A surface that mixes greasy side chains, charged groups and exposed backbone asks two things of a binder: it must cover the nonpolar patches closely, and it must give a partner to the polar groups it cuts off from water. That was the problem at this site on a transglutaminase-like superfamily protein from Granulicella pectinivorans.

Target sequence: MKGLRQRFRILFIRKRDLPLAMQASAWLFLAWLALDVLPGKLYLPMMRPDAREITLSDDDVQTYARRVRWSVRAAAKRVPWRAVCFHEGLAAHQMLSRAGISSLLHYGVDKTEGGGLEAHVWVTAGAWIVVGGEAYARFTEIATFGAKSK

The starting design was a helical minibinder of 94 residues: HYSRRIRRLIRRISRFLSPSVARLFRQIVDRMAAVLDDDQILRILESLLRRVEEEAEEEEQQQQQQSQQEQEEEQFYLLRFALMRSIHELQRNQ

A model of the two together, with the target as the first chain:
């Protein structure tokens, strides 16, 4: 059973994550504008965000990636606009890259049961699948997009 | 092992690409062919060709000095982006 101090730490972790969930909501909105509202290729900058050159330990990467995952999923369930795997992927890709974490957005294809075309997006940070991990193994990756890094 | 129409589209798209990027493009088409029907491949390549032609017209008005390696990396990135756009639009419209 968790004590009062552990409950209090959990509360502070969740309170600290609220700004990240609000940031995720903003990125999901921009992804929605780019994918669903605006014509053309306006989401290209979101596919290739500016990366920070920061060396993080594996533990720091894992911790932040979990916070990003939680924040993006929580926001996607609550925002009033369409937010599916592509929008979640764009948001996570931006948030990870801006934190100096090497992030890859993967685009895969498969044939549906009815013979149609299906696509899926997932985002990785190193070995971690941050979003889109529930279905990624079924899809054949045909494109991968990294942050702009020099 | 590709139909004549698919081979023609691959050639037409490849004309806009450097030899090294064209080889990478062919690998992507091979991966798609492992899971998609020829009809689906054909539709994707037709859509991709239109986008590549549009991008070539826009780029013709911008001449820039870049290293050949930087030009090929950017070309490959934009090709993948155009391919994804083509697939995304086809998926939405089915």
């Amino acid at each position: 059973m968790k004590g009062l101090r552990q409950r209090f730490r959990i509360l502070f972790i969740r309170k600290r994550d609220l700004p990240l969930a609000m940031q995720a909501s903003a990125w999901l909105f921009l992804a929605w504008l780019a994918l669903d509202v605006l014509p053309g290729k306006l989401y290209l900058p979101m596919m290739r965000p500016d990366a920070r050159e920061i060396t993080l330990s594996d533990d720091d990467v894992q911790t932040y990636a979990r916070r990003v995952r939680w924040s993006v999923r929580a926001a996607a369930k609550r925002v009033p606009w369409r937010a599916v795997c592509f929008h979640e992927g764009l948001a996570a890709h931006q948030m990870l890259s801006r934190a100096g974490i090497s992030s890859l957005l993967h685009y895969g294809v498969d044939k549906t049961e009815g013979g149609g075309l299906e696509a899926h997006v997932w985002v990785t940070a190193g070995a971690w699948i941050v979003v889109g991990g529930e279905a990624y193994a079924r899809f054949t990756e045909i494109a991968t997009f990294g942050a702009k890094s020099k | 092992h590709y139909s004549r129409r698919i081979r023609r589209l691959i050639r037409r798209i490849s004309r806009f690409l450097s030899p090294s990027v064209a080889r990478l493009f062919r690998q992507i088409v091979d991966r798609m062919a492992a899971v998609l029907d020829d009809d689906q491949i054909l539709r994707i390549l037709e859509s991709l060709l239109r986008r590549v032609e549009e991008e070539a017209e826009e780029e013709e008005q911008q001449q820039q000095q870049q290293s050949q390696q930087e030009q090929e990396e950017e070309q490959f990135y934009l090709l993948r982006f155009a391919l994804m756009r083509s697939i995304h639009e086809l998926q939405r419209n089915q």

Its fourth helix supplied most of the contacts, while its second and third helices and the loop between them met the target's strands and a neighboring loop. All structures and effects on binding here are computed predictions, not measurements.

## Round 1

The swaps were L36Y, E74H, F81Y and L83Q. Binder L36 had touched target V109 and L117, E74 had paired with target R48, F81 had rested on target K41, Y43, L44 and M47, and L83 on target I142. The set was predicted to make binding far weaker than in the starting design. No reliable placement emerged, so the damage could not be traced to any one swap.

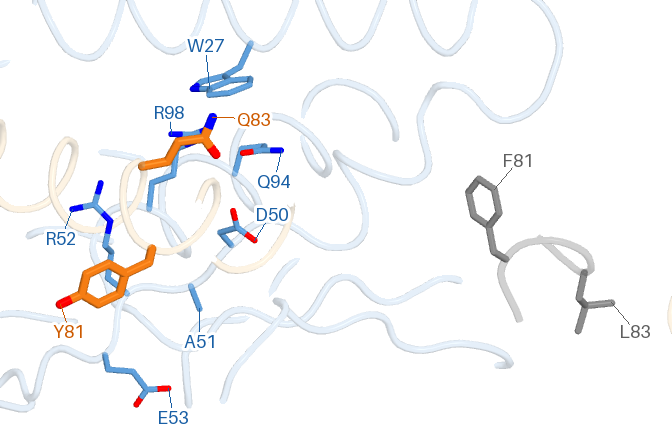
F81Y and L83Q laid onto the earlier pose, with old side chains gray, new ones orange and target residues, including W27, R52 and R98, blue. Only one of the repeated predictions is pictured each time, with dashes for its possible hydrogen bonds; only those that persist from model to model count as bonds in the text.

## Round 2

Next came D37N, E70Y, R85K and Q94M. Binder D37 had formed a salt bridge with target K111, R85 had lain against target K41 and Y43, and Q94 had hydrogen-bonded to the backbone of target L117; E70 had no lasting partner. The variant showed greatly reduced predicted binding. Its position on the target was uncertain, leaving the loss of polar contacts as only a possible cause.

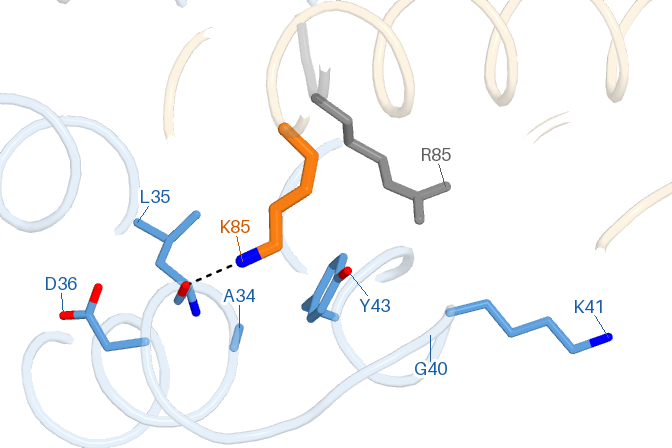
R85K near target A34, L35, K41 and Y43.

## Round 3

Q40W, R80M and Q94V replaced binder residues that had hydrogen-bonded to the target's backbone, at G115 and G116, T144, and L117 respectively. The modeled complex suggested looser binding than the best design so far. W40 kept the bond to G115 and leaned on G116 and L117, but M80 only touched target F145, and V94 made no lasting contact. The added nonpolar surface probably did not repay the lost hydrogen bonds.

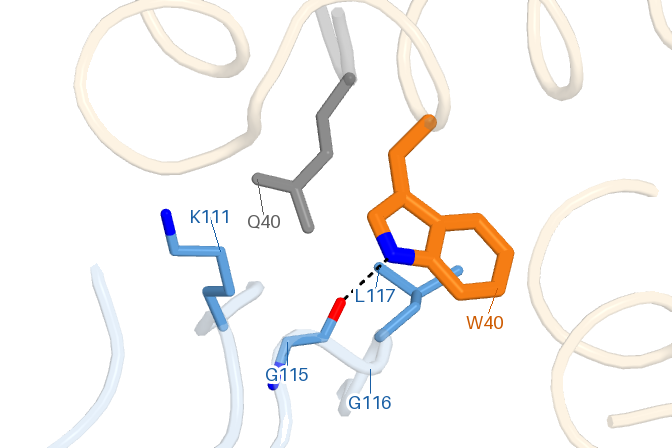
Q40W with target K111, G115, G116 and L117.

## Round 4

This round combined V35F, R80L and F81I. Binder V35 had touched target T140, R80 had bonded to T144 while lying on A143 and F145, and F81 had covered the patch around target L44. The binder bearing them underperformed the best design so far in the prediction. F35 added target V109 and D110, and I81 still covered much of its patch. However, L80 could not bond to T144, and binder L36 lost V109, perhaps displaced by its larger neighbor.

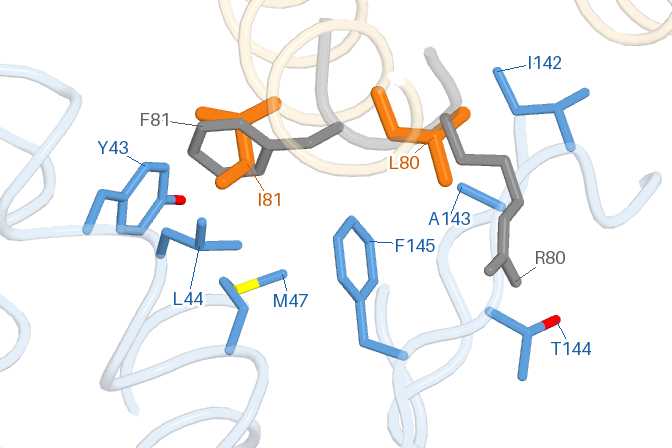
F81I and R80L with target Y43, L44, M47, T144 and F145.

## Round 5

The swaps were I28V, R31Q, L36F and E70K. Binder I28 had grazed target I142, R31 had bonded to the backbone of target E141, and L36 had sat on target V109 and L117, while E70 was free. The computed outcome was a binder likely to be far looser. The model gave no dependable complex to explain it, though this was another large loss involving an aromatic ring at binder position 36.

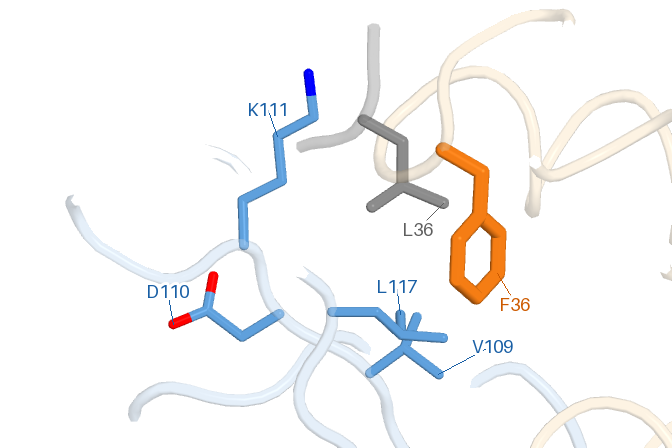
L36F near target V109, D110, K111 and L117.

## Round 6

E58D, L78F, F81Y and M84D were tried together. Binder E58 had paired with target K41, L78 had brushed target L44, F81 had covered the L44 patch, and M84 had nestled among target Y43, M47, F86, Y107 and F145. The predicted verdict was a large loss, with no trustworthy pose. Burying aspartate's charge among those nonpolar side chains would be costly, making M84D a plausible but unproven culprit.

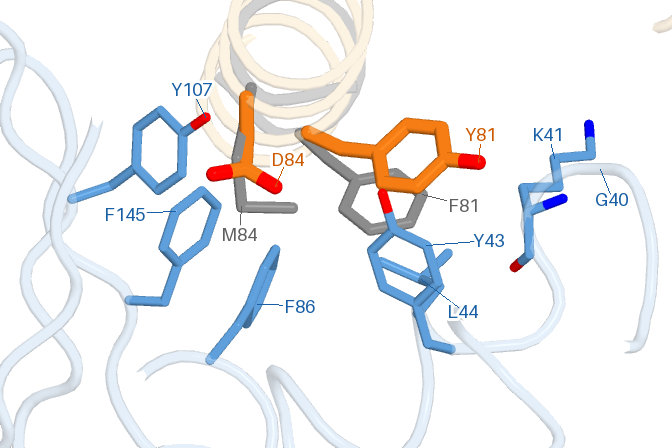
F81Y and M84D laid onto the earlier pose, with target Y43, L44, F86, Y107 and F145.

## Round 7

V35I enlarged the binder residue on target T140, and L90E put a charge on one that had only skimmed target L117. The pair presumably made the binder inferior in predicted binding to the best design so far. I35 reached target V109, and binder L36 again lost that contact, while E90 lay against L117. Crowding at position 35 or a charge beside the target's leucine could each have been responsible.

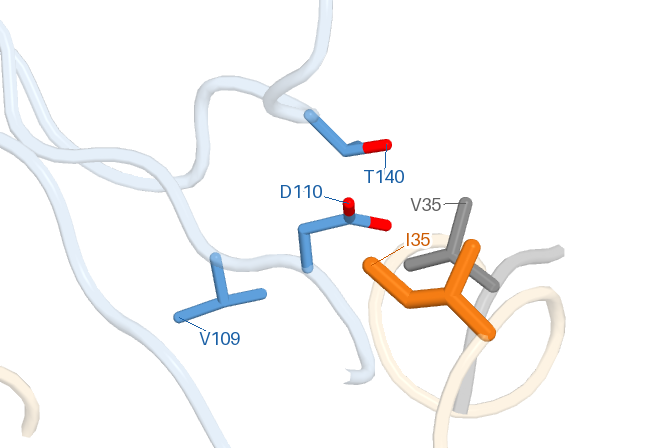
V35I with target V109, D110 and T140.

## Round 8

The swaps were D37P, Y77D, L83M and Q94Y. Binder Y77 had lain across target L44, R48 and F145 and bonded to the backbone of M47 and R48. Binder D37 had paired with target K111, L83 had touched I142, and Q94 had bonded to L117. The variant showed sharply reduced binding in the model. D77 gained a salt bridge to R48, but binder E74 lost its own, and the ring's broad coverage disappeared. P37 and Y94 gave up their predecessors' polar bonds, and M83 hardly reached I142. Trading so much for a relocated charge pair was probably unfavorable.

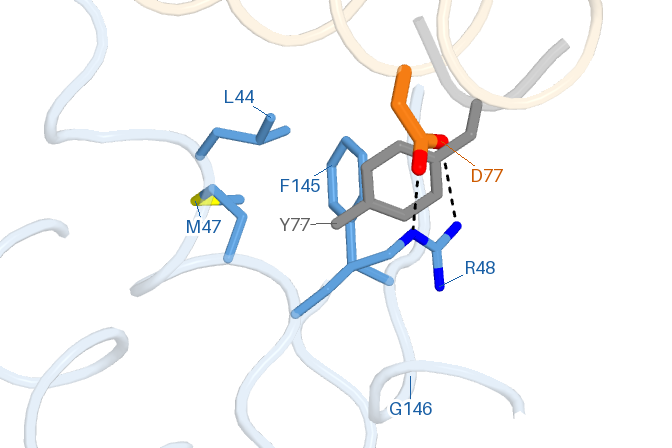
Y77D with target L44, M47, R48 and F145.

## Round 9

R80K changed the binder residue that had lain on target A143 and F145 and bonded to T144, and Q91I the one that had touched target A119. The modeled complex suggested tighter binding, and this variant became the best design so far. K80 preserved the backbone bond that methionine and leucine had lost, while I91 spread across target L117, E118 and A119. Wider packing with that bond intact was the likely benefit, although neither swap was tested alone.

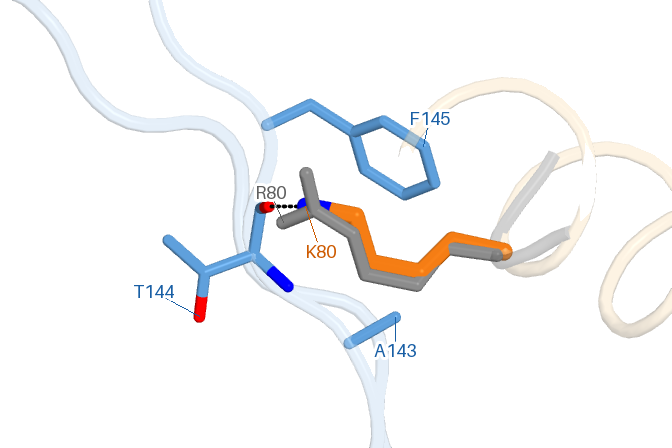
R80K with target A143, T144 and F145.

## Round 10

R51F, E74M and H88Y were added to that design. Binder R51 had no stable partner, E74 had paired with target R48, and H88 by now only grazed target Y107. The binder bearing them was predicted to outperform the best design so far, and replaced it. Y88 packed against target L35, D36, F86 and H87 and hydrogen-bonded to D36 and R82, whereas F51 and M74 made no consistent contact. Tyrosine seemed the likeliest contributor, its ring suiting the nonpolar surface and its hydroxyl the charged edge.

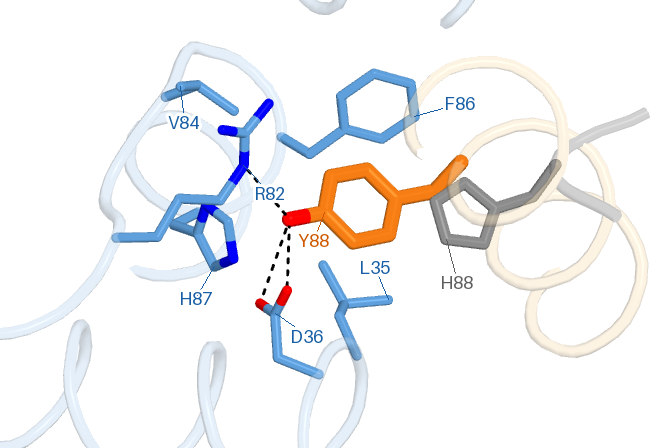
H88Y with target L35, D36, R82, F86 and H87.

## Round 11

The swaps were E55V, Q69E, M84F and R85K. Binder M84 had been sitting among target F86, L90, Y107 and F145, and R85 against target L35. Binder E55 had just reached target K41, and Q69 was free. The computed outcome was a binder likely to be tighter, and all four swaps were carried forward. F84 extended the methionine's contacts to target L35, L105 and V121, and K85 bonded to the backbone of target A34 and L38. V55 and E69 stayed clear of the interface. A fuller pocket and new backbone bonds probably both helped, although R85K had also been part of round 2's loss, alongside different swaps.

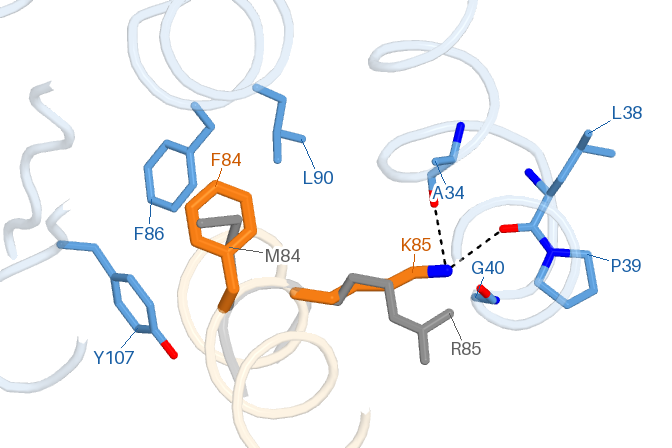
M84F and R85K with target A34, L38, F86, L90 and Y107.

## Round 12

R31I, Y77Q, I87A and L90F came next. Binder R31 had bonded to the backbone of target I142, and Y77 had packed against target L44 and R48 while bonding to M47. Binder I87 had touched target F86, Y107 and V109, and binder L90 target L117. The predicted verdict was a heavy loss against the best design so far. No convincing pose was found, but removing the ring at 77 and trimming 87 would be expected to strip away packing.

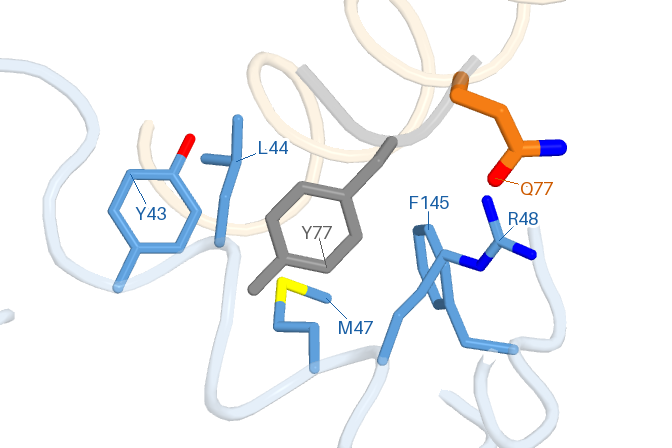
Y77Q near target Y43, L44, M47, R48 and F145.

## Round 13

V35Y, L36Y and I91F made three aliphatic residues aromatic. Binder V35 had touched target V109 and T140, L36 had touched V109 and L117, and I91 had covered L117 through A119. Predicted binding was far inferior to that of the best design so far. Both tyrosines kept their partners, and Y35 added a hydrogen bond to T140. Yet F91 left the strand for target F86, and binder Q40 lost its hold on target K111, G115 and G116. The rings may have been too bulky to let this side of the binder settle.

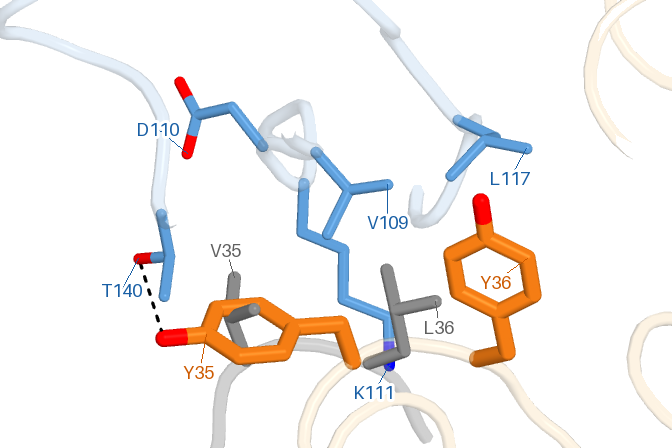
V35Y and L36Y with target V109, K111, L117 and T140.

## Round 14

E58D shortened a binder residue that scarcely met target K41, and R92Y replaced one that had formed a salt bridge with target D36. The variant showed essentially unchanged predicted binding and was not kept. D58 touched K41, and Y92 lay on target R82, V84 and F86, while binder Q94 let go of target L117. The new packing apparently just offset what was lost.

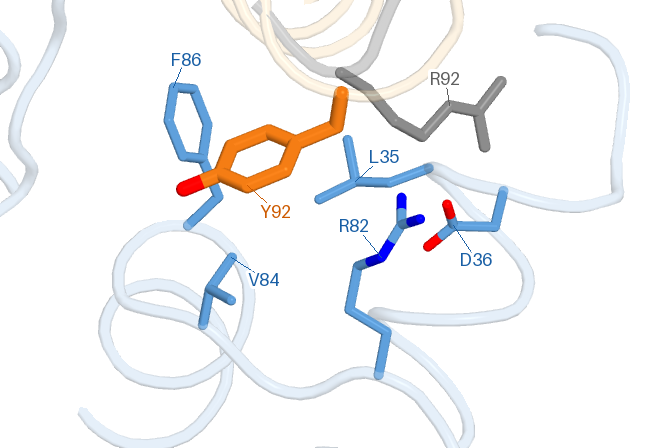
R92Y with target D36, R82, V84 and F86.

## Round 15

The swaps were D37S and Q40N. Binder D37 now only brushed target K111, while Q40 had packed on K111 and bonded to the backbone of target G115 and G116. The modeled complex suggested no real change in binding, so the best design so far stood. S37 remained marginal, and N40 kept the bond to G115, which may have been enough to secure this loop.

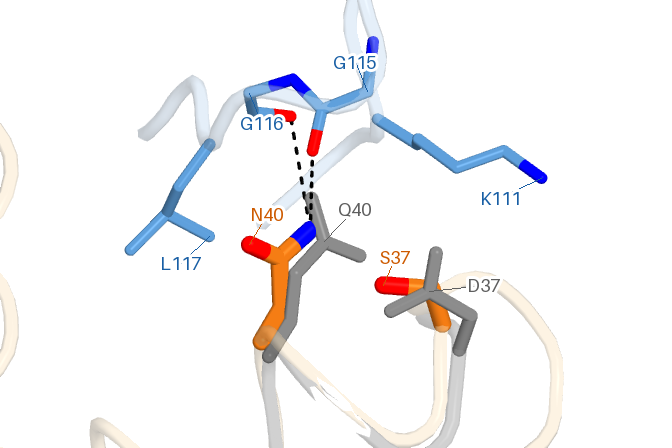
Q40N and D37S with target K111, G115, G116 and L117.

## Round 16

E58N, F81W and R92Y were combined. Binder E58 had lightly touched target K41, F81 had rested on target L44 and F145, and R92 had paired with target D36. The binder bearing them performed like the best design so far in the prediction and was not adopted. W81 kept F145 and reached target A34, L35, Y43 and L90, but left L44. Y92 packed as in round 14, and N58 had no firm partner. The swaps seemed to redistribute contact without improving it.

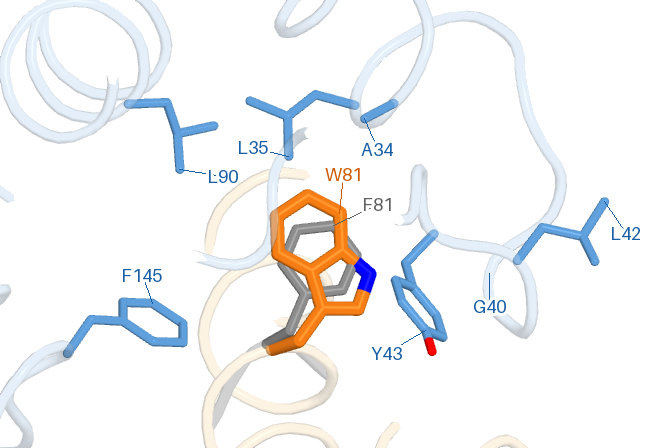
F81W with target A34, L35, Y43, L90 and F145.

## What the target wants

The overall best was the round 11 design, carrying R51F, E55V, Q69E, E74M, R80K, M84F, R85K, H88Y and Q91I. Its interface was confidently modeled, and its predicted binding was far better than the start's.

Final sequence: HYSRRIRRLIRRISRFLSPSVARLFRQIVDRMAAVLDDDQILRILESLLRFVEEVAEEEEQQQQQQSQEEQEEMQFYLLKFALFKSIYELIRNQ

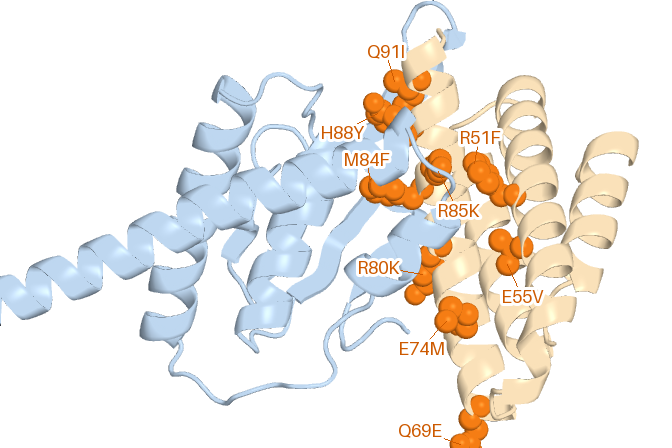
The whole final complex, with the target pale blue, the binder pale orange and side chains that differ from the start as orange spheres.

Because swaps always came in groups, the preferences at single positions are inferences. The predictions favored an interface carried by the binder's fourth helix. They favored phenylalanine at 84, in the pocket lined by target F86, Y107 and F145, and tyrosine at 88, packing there while bonding to target D36 and R82. Isoleucines at 87 and 91 covered the target's strands, and Y77 and F81 covered its L44 patch, with tryptophan tolerated at 81.

Around that core, the predictions favored hydrogen-bond donors facing the target's backbone: lysine at 80 for T144, lysine at 85 for A34 and L38, arginine at 31 for I142, and an amide at 40 for G115. The salt bridges from binder positions 37, 58, 74 and 92 appeared replaceable, and the swaps at 51, 55 and 69 had no clear interface role.

The changes to avoid were those seen only in predicted losses: larger side chains at binder positions 35 and 36, a nonpolar residue at 80, a charge at 84, and removal of the ring at 77.